# Designing a minibinder against chorismate mutase

The target is chorismate mutase from Halomonadaceae.

Target sequence: MSLRKTLPIHSGRWLAIALALLLAGCQMQPPEPPDEDKAAIDRMLGLIDERLDVAPLVAQSKWNSGAPIEAPEREAQILDQVAEDAEAAGVDEDFARRFFEKQFEASKQIQRRLHHQWLQEGRSTFADPPDLAEEVRPVLDRLTPQLIEALADIQRIAEVEGAGRYLERRATELIQDDFDGEPRDVSIQPLVERLTP

Starting binder sequence: MEESEDEKLYRAVAKRLIEIIESKRKEGKSKKEIKKAIEHFLELVEDFKEETDPEDFEKLIEKLKRLIKALMNDEDFESEFN

Co-folded model of the target and the binder:
């Protein structure tokens, strides 16, 4: 007892039509965002990469001092300021808060992975640690308002088809990651959630 | 003479712990602040649990507790090291 599930062969024209439809479907390309929107996405990803580059400097300072990587009071203070600045810039407050929460999380993942590696290597105190006030604070002070401006651009293009797919592809090209992609993936998660695939 | 991987880990951990405690003392930090620094350091050491034989890791932790007790005086950590 055998059941055949093949299409009838009587109509060669129907088979040719079905094949042509398959070939046409295979040649369709997914939508791409316009060049202006690609540029906005690339700018955001570059800013994220710059901010994540601060994490090794913070890790070195905390390695020397023995301070905790977790800084919930400092993070809450920054989030309150971000919420005010986002409102002033017309950016959804919850979107901005979630975005910066993920920047903190990604940074802490980098710091923890570096501390794990340095302990395993038997590394002693760094002889010339970064000066957080001179080397870190100015970078963060510059990046925060730029990131909020970039969030406004992302918010504006949220409905653009293909924006989310473009962002995910470009993140692997524009955000440096030495840790299996996990800090990078965390850092972009709120953008992926907001943007249309 | 080969040092086992567990012996290398303990030496690295003990060295770093001593450096942290001595640095905090040099800065004039309180007992509470030093205790918090030790607690945070032990959280980092805990990340190695999955990389270490469970019995060897337990021995490592017990050695560290004794080292901390010796470095901090019994009175400093007796009730709070649990």
């Amino acid at each position: 007892m055998s059941l055949r599930k093949t299409l009838p062969i009587h109509s060669g024209r129907w088979l040719a039509i079905a094949l042509a439809l398959l070939l046409a479907g295979c040649q369709m390309q997914p939508p791409e965002p316009p060049d202006e929107d690609k540029a906005a996405i690339d700018r955001m990803l570059g800013l994220i990469d710059e901010r994540l580059d601060v994490a090794p400097l913070v890790a070195q300072s905390k390695w020397n001092s023995g301070a905790p990587i977790e800084a919930p009071e400092r993070e809450a203070q920054i989030l309150d300021q971000v919420a005010e600045d986002a409102e002033a810039a017309g950016v959804d407050e919850d979107f901005a808060r979630r975005f910066f929460e993920k920047q903190f999380e990604a940074s802490k993942q980098i710091q923890r992975r570096l501390h794990h590696q340095w302990l395993q290597e038997g590394r002693s105190t760094f002889a010339d640690p970064p000066d957080l006030a001179e080397e870190v604070r100015p970078v963060l002070d510059r990046l925060t308002p730029q990131l909020i401006e970039a969030l406004a651009d992302i918010q504006r293009i949220a409905e653009v088809e293909g924006a989310g797919r473009y962002l995910e592809r470009r993140a692997t090209e524009l955000i440096q990651d030495d840790f299996d992609g996990e800090p990078r993936d965390v850092s972009i998660q709120p953008l992926v959630e907001r943007l249309t695939p | 003479m080969e040092e086992s991987e567990d012996e290398k880990l303990y030496r690295a951990v003990a060295k770093r712990l001593i450096e942290i405690i001595e640095s905090k003392r040099k800065e004039g930090k309180s007992k509470k602040e030093i205790k918090k620094a030790i607690e945070h350091f032990l959280e980092l050491v805990e990340d190695f649990k999955e990389e270490t034989d469970p019995e060897d890791f337990e021995k490592l932790i017990e050695k560290l507790k004794r080292l901390i007790k010796a470095l901090m005086n019994d009175e400093d950590f007796e009730s709070e090291f649990n």

All structures and binding outcomes here are computed predictions, and none comes from an assay.

## Helix 1 and the target's Leu119 to Thr125 stretch

Step 1 tries Val13Ala/Arg16Tyr/His40Asp/Glu51Pro. Carrying these changes, the binder is probably far weaker than the starting design. Originally, Val13 rests on target Leu119, His40 rests on target Pro68, and Glu51 hydrogen-bonds to target His116. Arg16 lies against target Trp63 and Leu119 while bonding to the Trp63 backbone and Thr125. The variant cannot be placed reliably, so its contacts are unknown. Proline may disrupt helix 2, but no single change can be blamed.

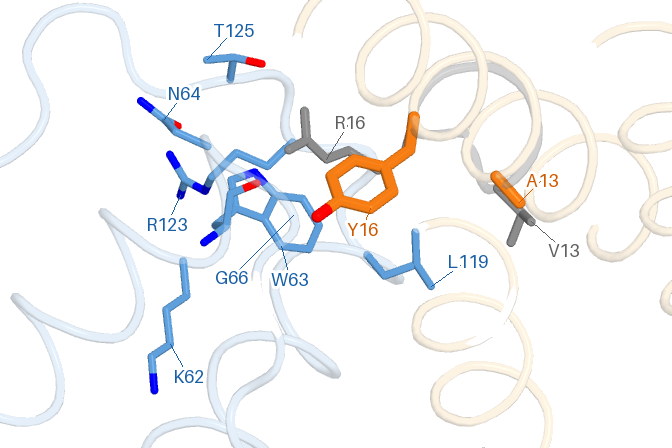
Arg16Tyr and Val13Ala overlaid on the earlier pose near target Trp63, Leu119 and Thr125, with old side chains gray, new ones orange and target residues blue. Only one of the repeated predictions is pictured each time, with dashes for its possible hydrogen bonds; the text counts only contacts that most of the models share.

Step 2 makes Val13Leu alone, and as far as predicted binding goes, it is detrimental. Leucine sits against target Leu119 just as valine does, and binder Lys15 even gains a hydrogen bond to target Ser124. The contacts don't explain the loss, though the smaller valine may simply fit better.

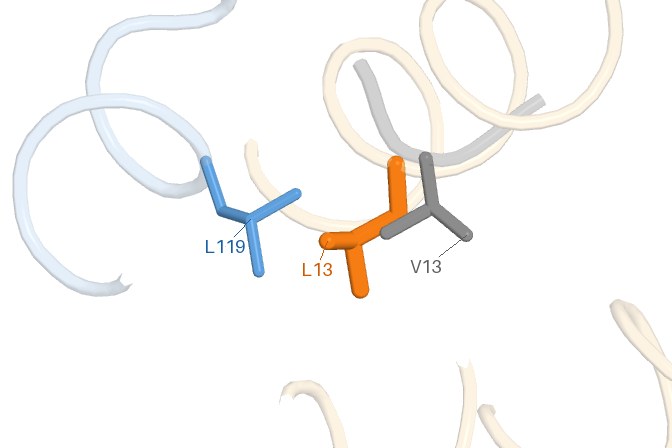
Val13Leu beside target Leu119.

In step 3, scoring Glu19Gly suggests poorer binding. Glu19 lies against target Ser124 and hydrogen-bonds to it, whereas glycine keeps no lasting contact. Binder Arg16 also loses its bond to target Thr125. The missing polar contacts are a likely cause, and glycine's low helix propensity may add to the cost.

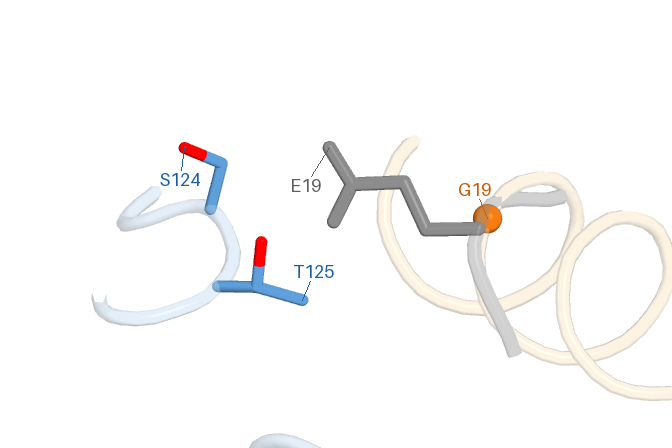
Glu19Gly with target Ser124 and Thr125.

## Around target His116 and the Ser65 to Pro68 stretch

Step 4 is Asp47Tyr/Glu51Tyr, both on helix 2, and the computed result is weaker binding. Asp47 only grazes target His116, while Tyr47 reaches target Arg112. Tyr51 leans on target His116 but lacks the glutamate's hydrogen bond. Carboxylates suit this patch of histidine and arginine, and aromatic packing seems a poor trade for them.

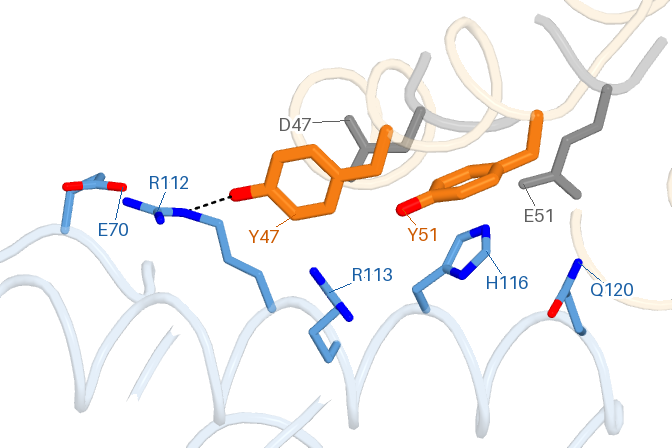
Glu51Tyr and Asp47Tyr near target Arg112, His116 and Gln120.

Step 5 brings Ala37Gly/Glu51Leu. Given this pair, the variant is expected to fall far short of the best design so far, still the starting one. Position 37 loses its light touch on target Gly66, and Leu51 has no stable contact. Binder Asp47 takes over, packing on target His116 and hydrogen-bonding to it, without rescuing the design. The loss of Glu51, a glycine loosening helix 2, or both could be responsible.

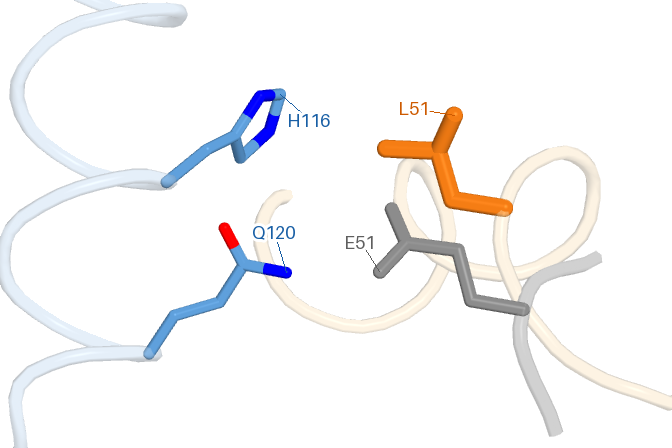
Glu51Leu near target His116 and Gln120.

Step 6 combines Glu19Lys/Lys24Arg/Ala37Gly/Glu51Arg, and the resulting binder is probably weaker than the best design so far. Lys19 trades the bond to target Ser124 for packing on Thr125. Arg24 lies on target Gly66 and Ala67, giving up Lys24's bond to the target's Ser65 backbone. Gly37 drops out of contact, and Arg51 merely brushes target His116 and Gln120.

Elsewhere, binder Ile20, Ser23 and His40 gain contacts with target Gly66, Ser65 and Glu70, respectively, but Lys15 loses its bond to the target's Gly122 backbone and Arg16 its bond to target Thr125. The new contacts apparently don't make up for the original hydrogen bonds.

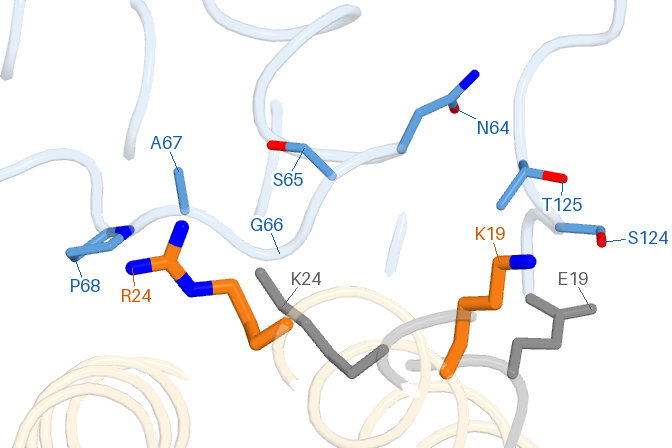
Lys24Arg and Glu19Lys near target Ser65, Gly66, Ala67, Ser124 and Thr125.

## The surface around target Leu119

Step 7 tries Val13Lys/Lys24Tyr/Leu44Ser/Phe48Ser, which is strongly detrimental to predicted binding. Val13, Leu44 and Phe48 all cover target Leu119, with Leu44 also meeting target His115 and Phe48 meeting target His116 and Gln120. The variant has no trustworthy pose. Swapping that hydrophobic cluster for polar side chains is a plausible cause, although Lys24, the partner of target Ser65, goes too.

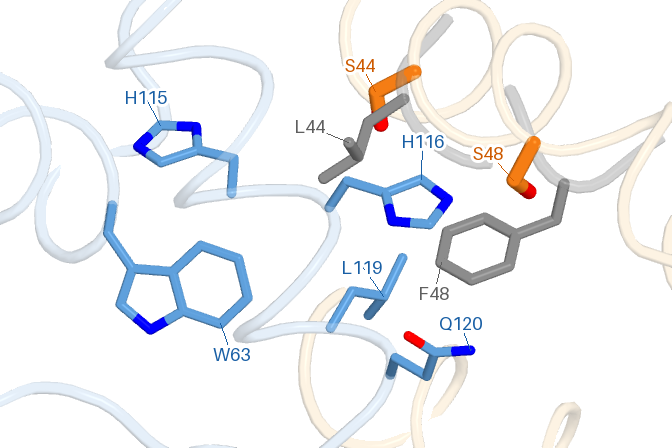
Leu44Ser and Phe48Ser overlaid on the earlier pose near target His115, His116, Leu119 and Gln120.

For step 8, scoring Ser23Thr/Leu44Met suggests much poorer binding. Ser23 has no regular partner, and Thr23 just skims target Thr125. Met44 keeps target His115 and reaches Trp63, but leaves Leu119. Branched leucine may fill this spot better than flexible methionine, though threonine, a poorer helix former than many residues, could share the blame.

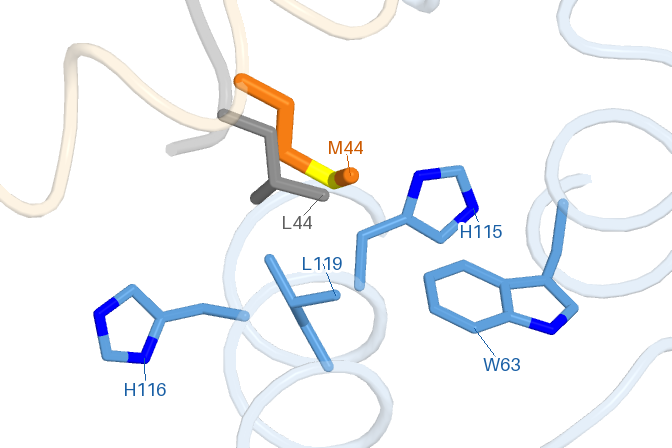
Leu44Met among target Trp63, His115, His116 and Leu119.

Step 9 is Phe41Leu on helix 2, and the computation gives tighter binding. Phe41 packs against target Leu119, while Leu41 has no consistent target contact. Binder Lys15 gains a bond to target Ser124, but that also happens in step 2, so it is hardly a full explanation. Perhaps the smaller side chain lets its neighbors settle more comfortably. This becomes the best design so far, and Leu41 is carried forward.

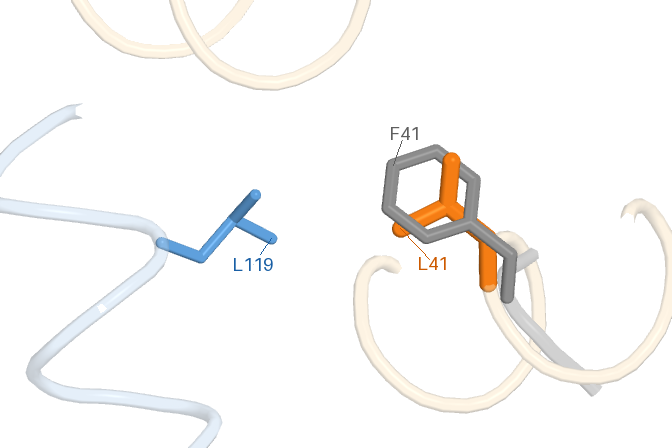
Phe41Leu near target Leu119.

## Facing target Trp63 through Glu70

Step 10 introduces His40Val/Phe48Ser, and the variant is expected to fall well short of the best design so far. Val40 keeps target Pro68 and adds Ala67. Ser48, however, only grazes target His116, where the phenylalanine ring spans His116, Leu119 and Gln120. Binder Glu51 also loses its bond to target His116. Removing the ring looks like the larger cost, though it isn't tested alone.

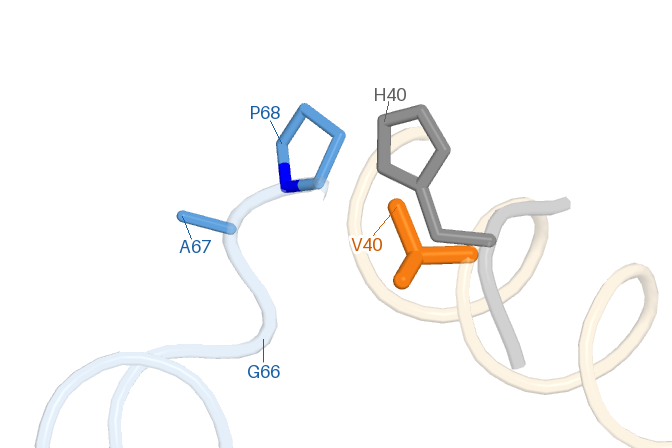
His40Val beside target Gly66, Ala67 and Pro68.

Step 11 makes Arg16Tyr/Lys24Tyr/Glu43Trp/Leu44Tyr. Carrying these aromatics, the binder is probably much weaker than the best design so far. Tyr16 and Tyr24 preserve the bonds to the target's Trp63 and Ser65 backbone, and add packing on Leu119 and Ser65. Position 43 stays out of contact. Tyr44 abandons target His115 and Leu119 to pack on Ile69 and bond to its backbone and to Glu70. Binder Glu19 and Ile20 also gain contacts, with target Thr125 and Gly66. The interface looks richer, yet position 44 again leaves target Leu119, which may matter more.

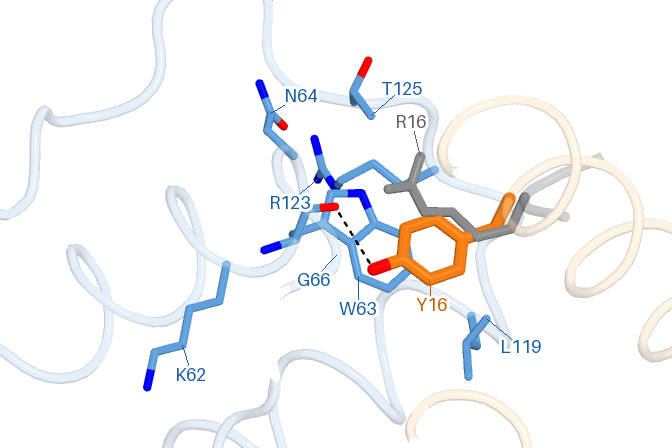
Arg16Tyr near target Trp63, Leu119 and Thr125.

Step 12 tests Ala37Leu, and for predicted binding it is detrimental. Alanine hardly reaches target Gly66, whereas leucine packs against it. The contacts show no obvious penalty, but glycine offers little except backbone, so a leucine here may crowd the loop.

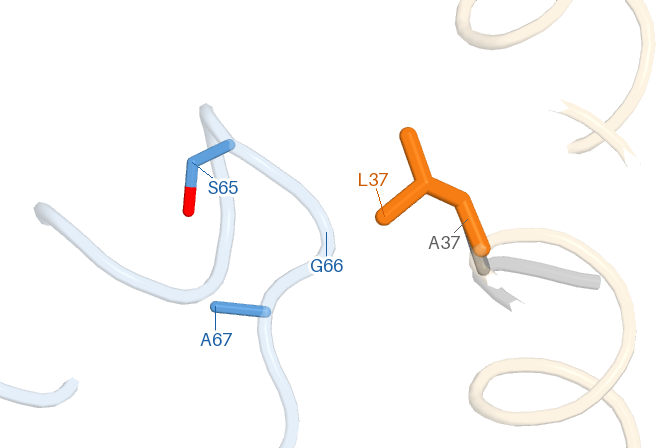
Ala37Leu beside target Ser65, Gly66 and Ala67.

## The target's exposed backbone and the binder's periphery

In step 13, scoring Ala12Asn/His40Asn suggests better binding. Ala12 only brushes target Leu119 and Gly122, while Asn12 hydrogen-bonds to the backbone of Leu119 and Gln120 and rests on Gly122. Asn40 retains histidine's packing on target Pro68 and adds a bond to the Gly66 backbone. Where a target helix ends or a loop turns, backbone groups often lack partners, and a short amide is well suited to supplying one. The credit can't be divided, and both changes join the best design so far.

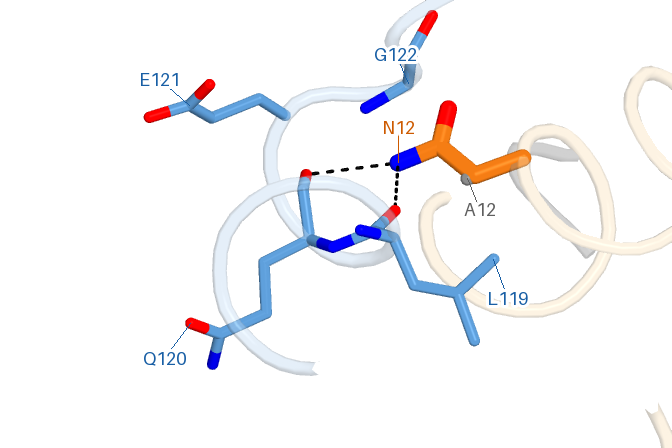
Ala12Asn with target Leu119, Gln120, Glu121 and Gly122.

Step 14 is Glu27Gln on helix 1, with essentially unaltered binding computed. Neither side chain holds a target contact, so this charge seems to matter little. The design keeps Glu27.

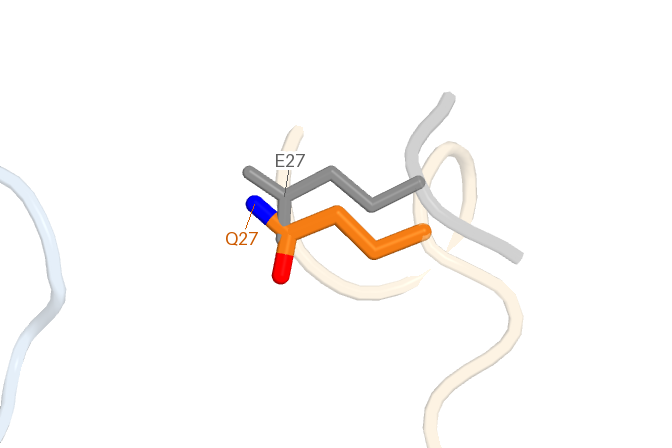
Glu27Gln, with no target residue near enough to draw.

## Packing along the binder's helices

Step 15 tries Leu9Ile/Glu19Arg/Leu41Ala/Leu44Phe, and the variant is expected to fall far below the best design so far. Leu9 packs on target Leu119, but Ile9 doesn't. Position 41 shifts from grazing target Leu119 to grazing Gly66, and Phe44 keeps target His115 while exchanging Leu119 for Ile69. Arg19 still bonds to target Ser124 and adds packing on Thr125, but binder Lys15 loses its Ser124 bond. The common thread, and a likely cause, is a retreat from target Leu119.

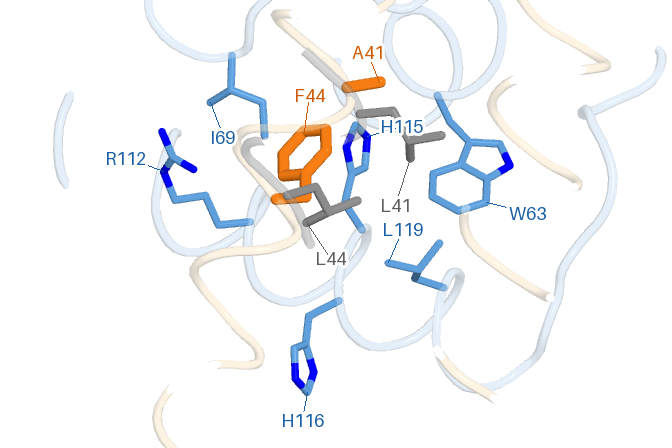
Leu44Phe and Leu41Ala near target Ile69, His115 and Leu119.

Step 16 makes Ile20Leu/Ala37Val/Phe57Trp/Leu67Phe. With these changes, the binder is probably stronger than the best design so far. Ile20 has no persistent contact, while Leu20 lightly touches target Trp63 through Gly66. Val37 brushes target Ser65 as well as Gly66. Binder positions 57 and 67, on helix 3, stay off the target before and after. Such faint contacts explain little: the gain might come from a closer fit or from better packing inside the binder. All four changes are carried forward.

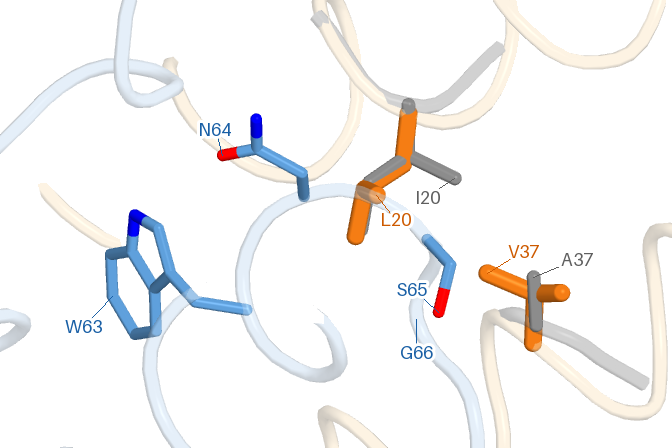
Ile20Leu and Ala37Val alongside target Trp63, Asn64, Ser65 and Gly66.

Step 17 tries Arg16Ile/Glu19Val/Val37Leu/Asp47Gln, which proves severely detrimental to modelled binding. No dependable pose emerges. Isoleucine and valine side chains cannot make the hydrogen bonds that Arg16 and Glu19 offer target Trp63 and Ser124. Leu37 is already unfavorable in step 12, and Asp47 only skims target His116. Losing the polar anchors is a reasonable suspect, though the effects can't be separated.

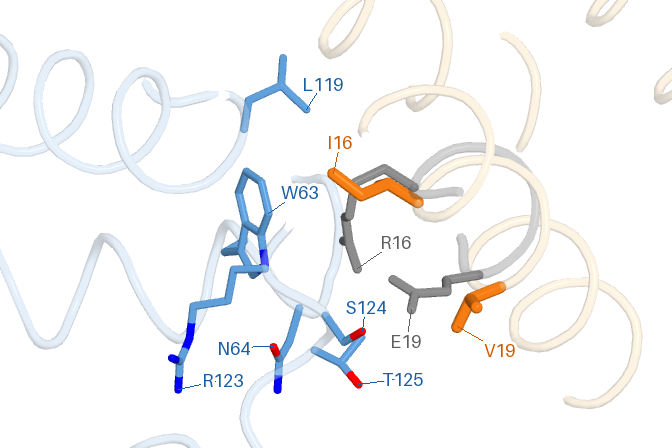
Arg16Ile and Glu19Val overlaid on the earlier pose near target Trp63, Ser124 and Thr125.

For step 18, scoring Glu75Pro suggests about the same binding. This helix 3 position has no sustained target contact with either residue, which probably explains why even proline is tolerated. The change is not kept.

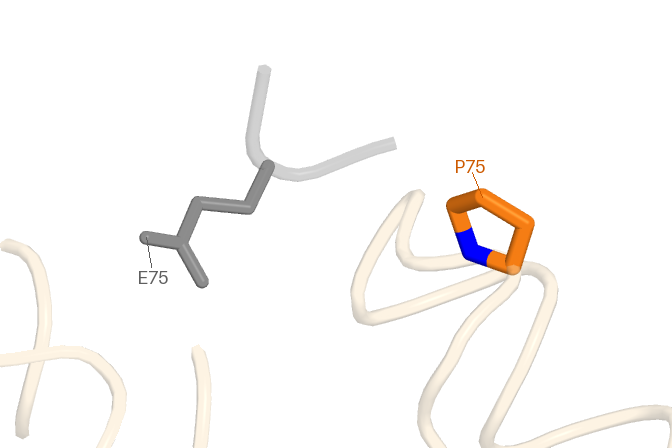
Glu75Pro, with the old binder overlaid on the new pose and no target residue close enough to draw.

## What this target wants from a binder

The best design overall comes from step 16 and carries Ala12Asn/Ile20Leu/Ala37Val/His40Asn/Phe41Leu/Phe57Trp/Leu67Phe. It is predicted to bind far better than the start, with a confidently modelled interface.

Final binder sequence: MEESEDEKLYRNVAKRLIELIESKRKEGKSKKEIKKVIENLLELVEDFKEETDPEDWEKLIEKLKRFIKALMNDEDFESEFN

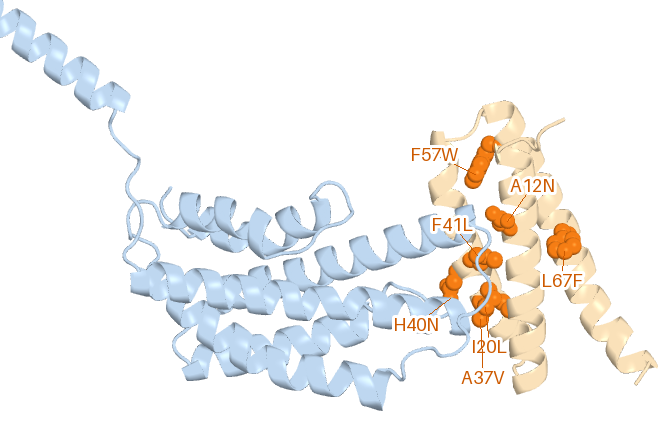
The whole final complex, with the target pale blue, the binder pale orange and side chains that differ from the start as orange spheres.

The predictions favor a closely fitted hydrophobic cluster on target Leu119, made of binder Leu9, Val13, Leu44 and Phe48. Size and shape count: valine beats leucine at 13, and leucine beats phenylalanine at neighboring 41. Every variant replacing Leu44 or Phe48 fares far worse, though always alongside other changes.

Around that cluster, they favor polar side chains that can hydrogen-bond, especially to the target's backbone. Binder Asn12 reaches the backbone of target Leu119 and Gln120, Lys15 that of Gly122, Arg16 that of Trp63, Lys24 that of Ser65, and Asn40 that of Gly66. Binder Glu19 and Lys15 also bond to target Ser124, and Glu51 to target His116.

The predictions argue against small polar residues in the cluster, aromatics that point position 44 away from target Leu119, leucine at 37, glycine at 19, and giving up Glu51. Added contacts alone are a poor guide, since several variants gain them and are still predicted to bind less well.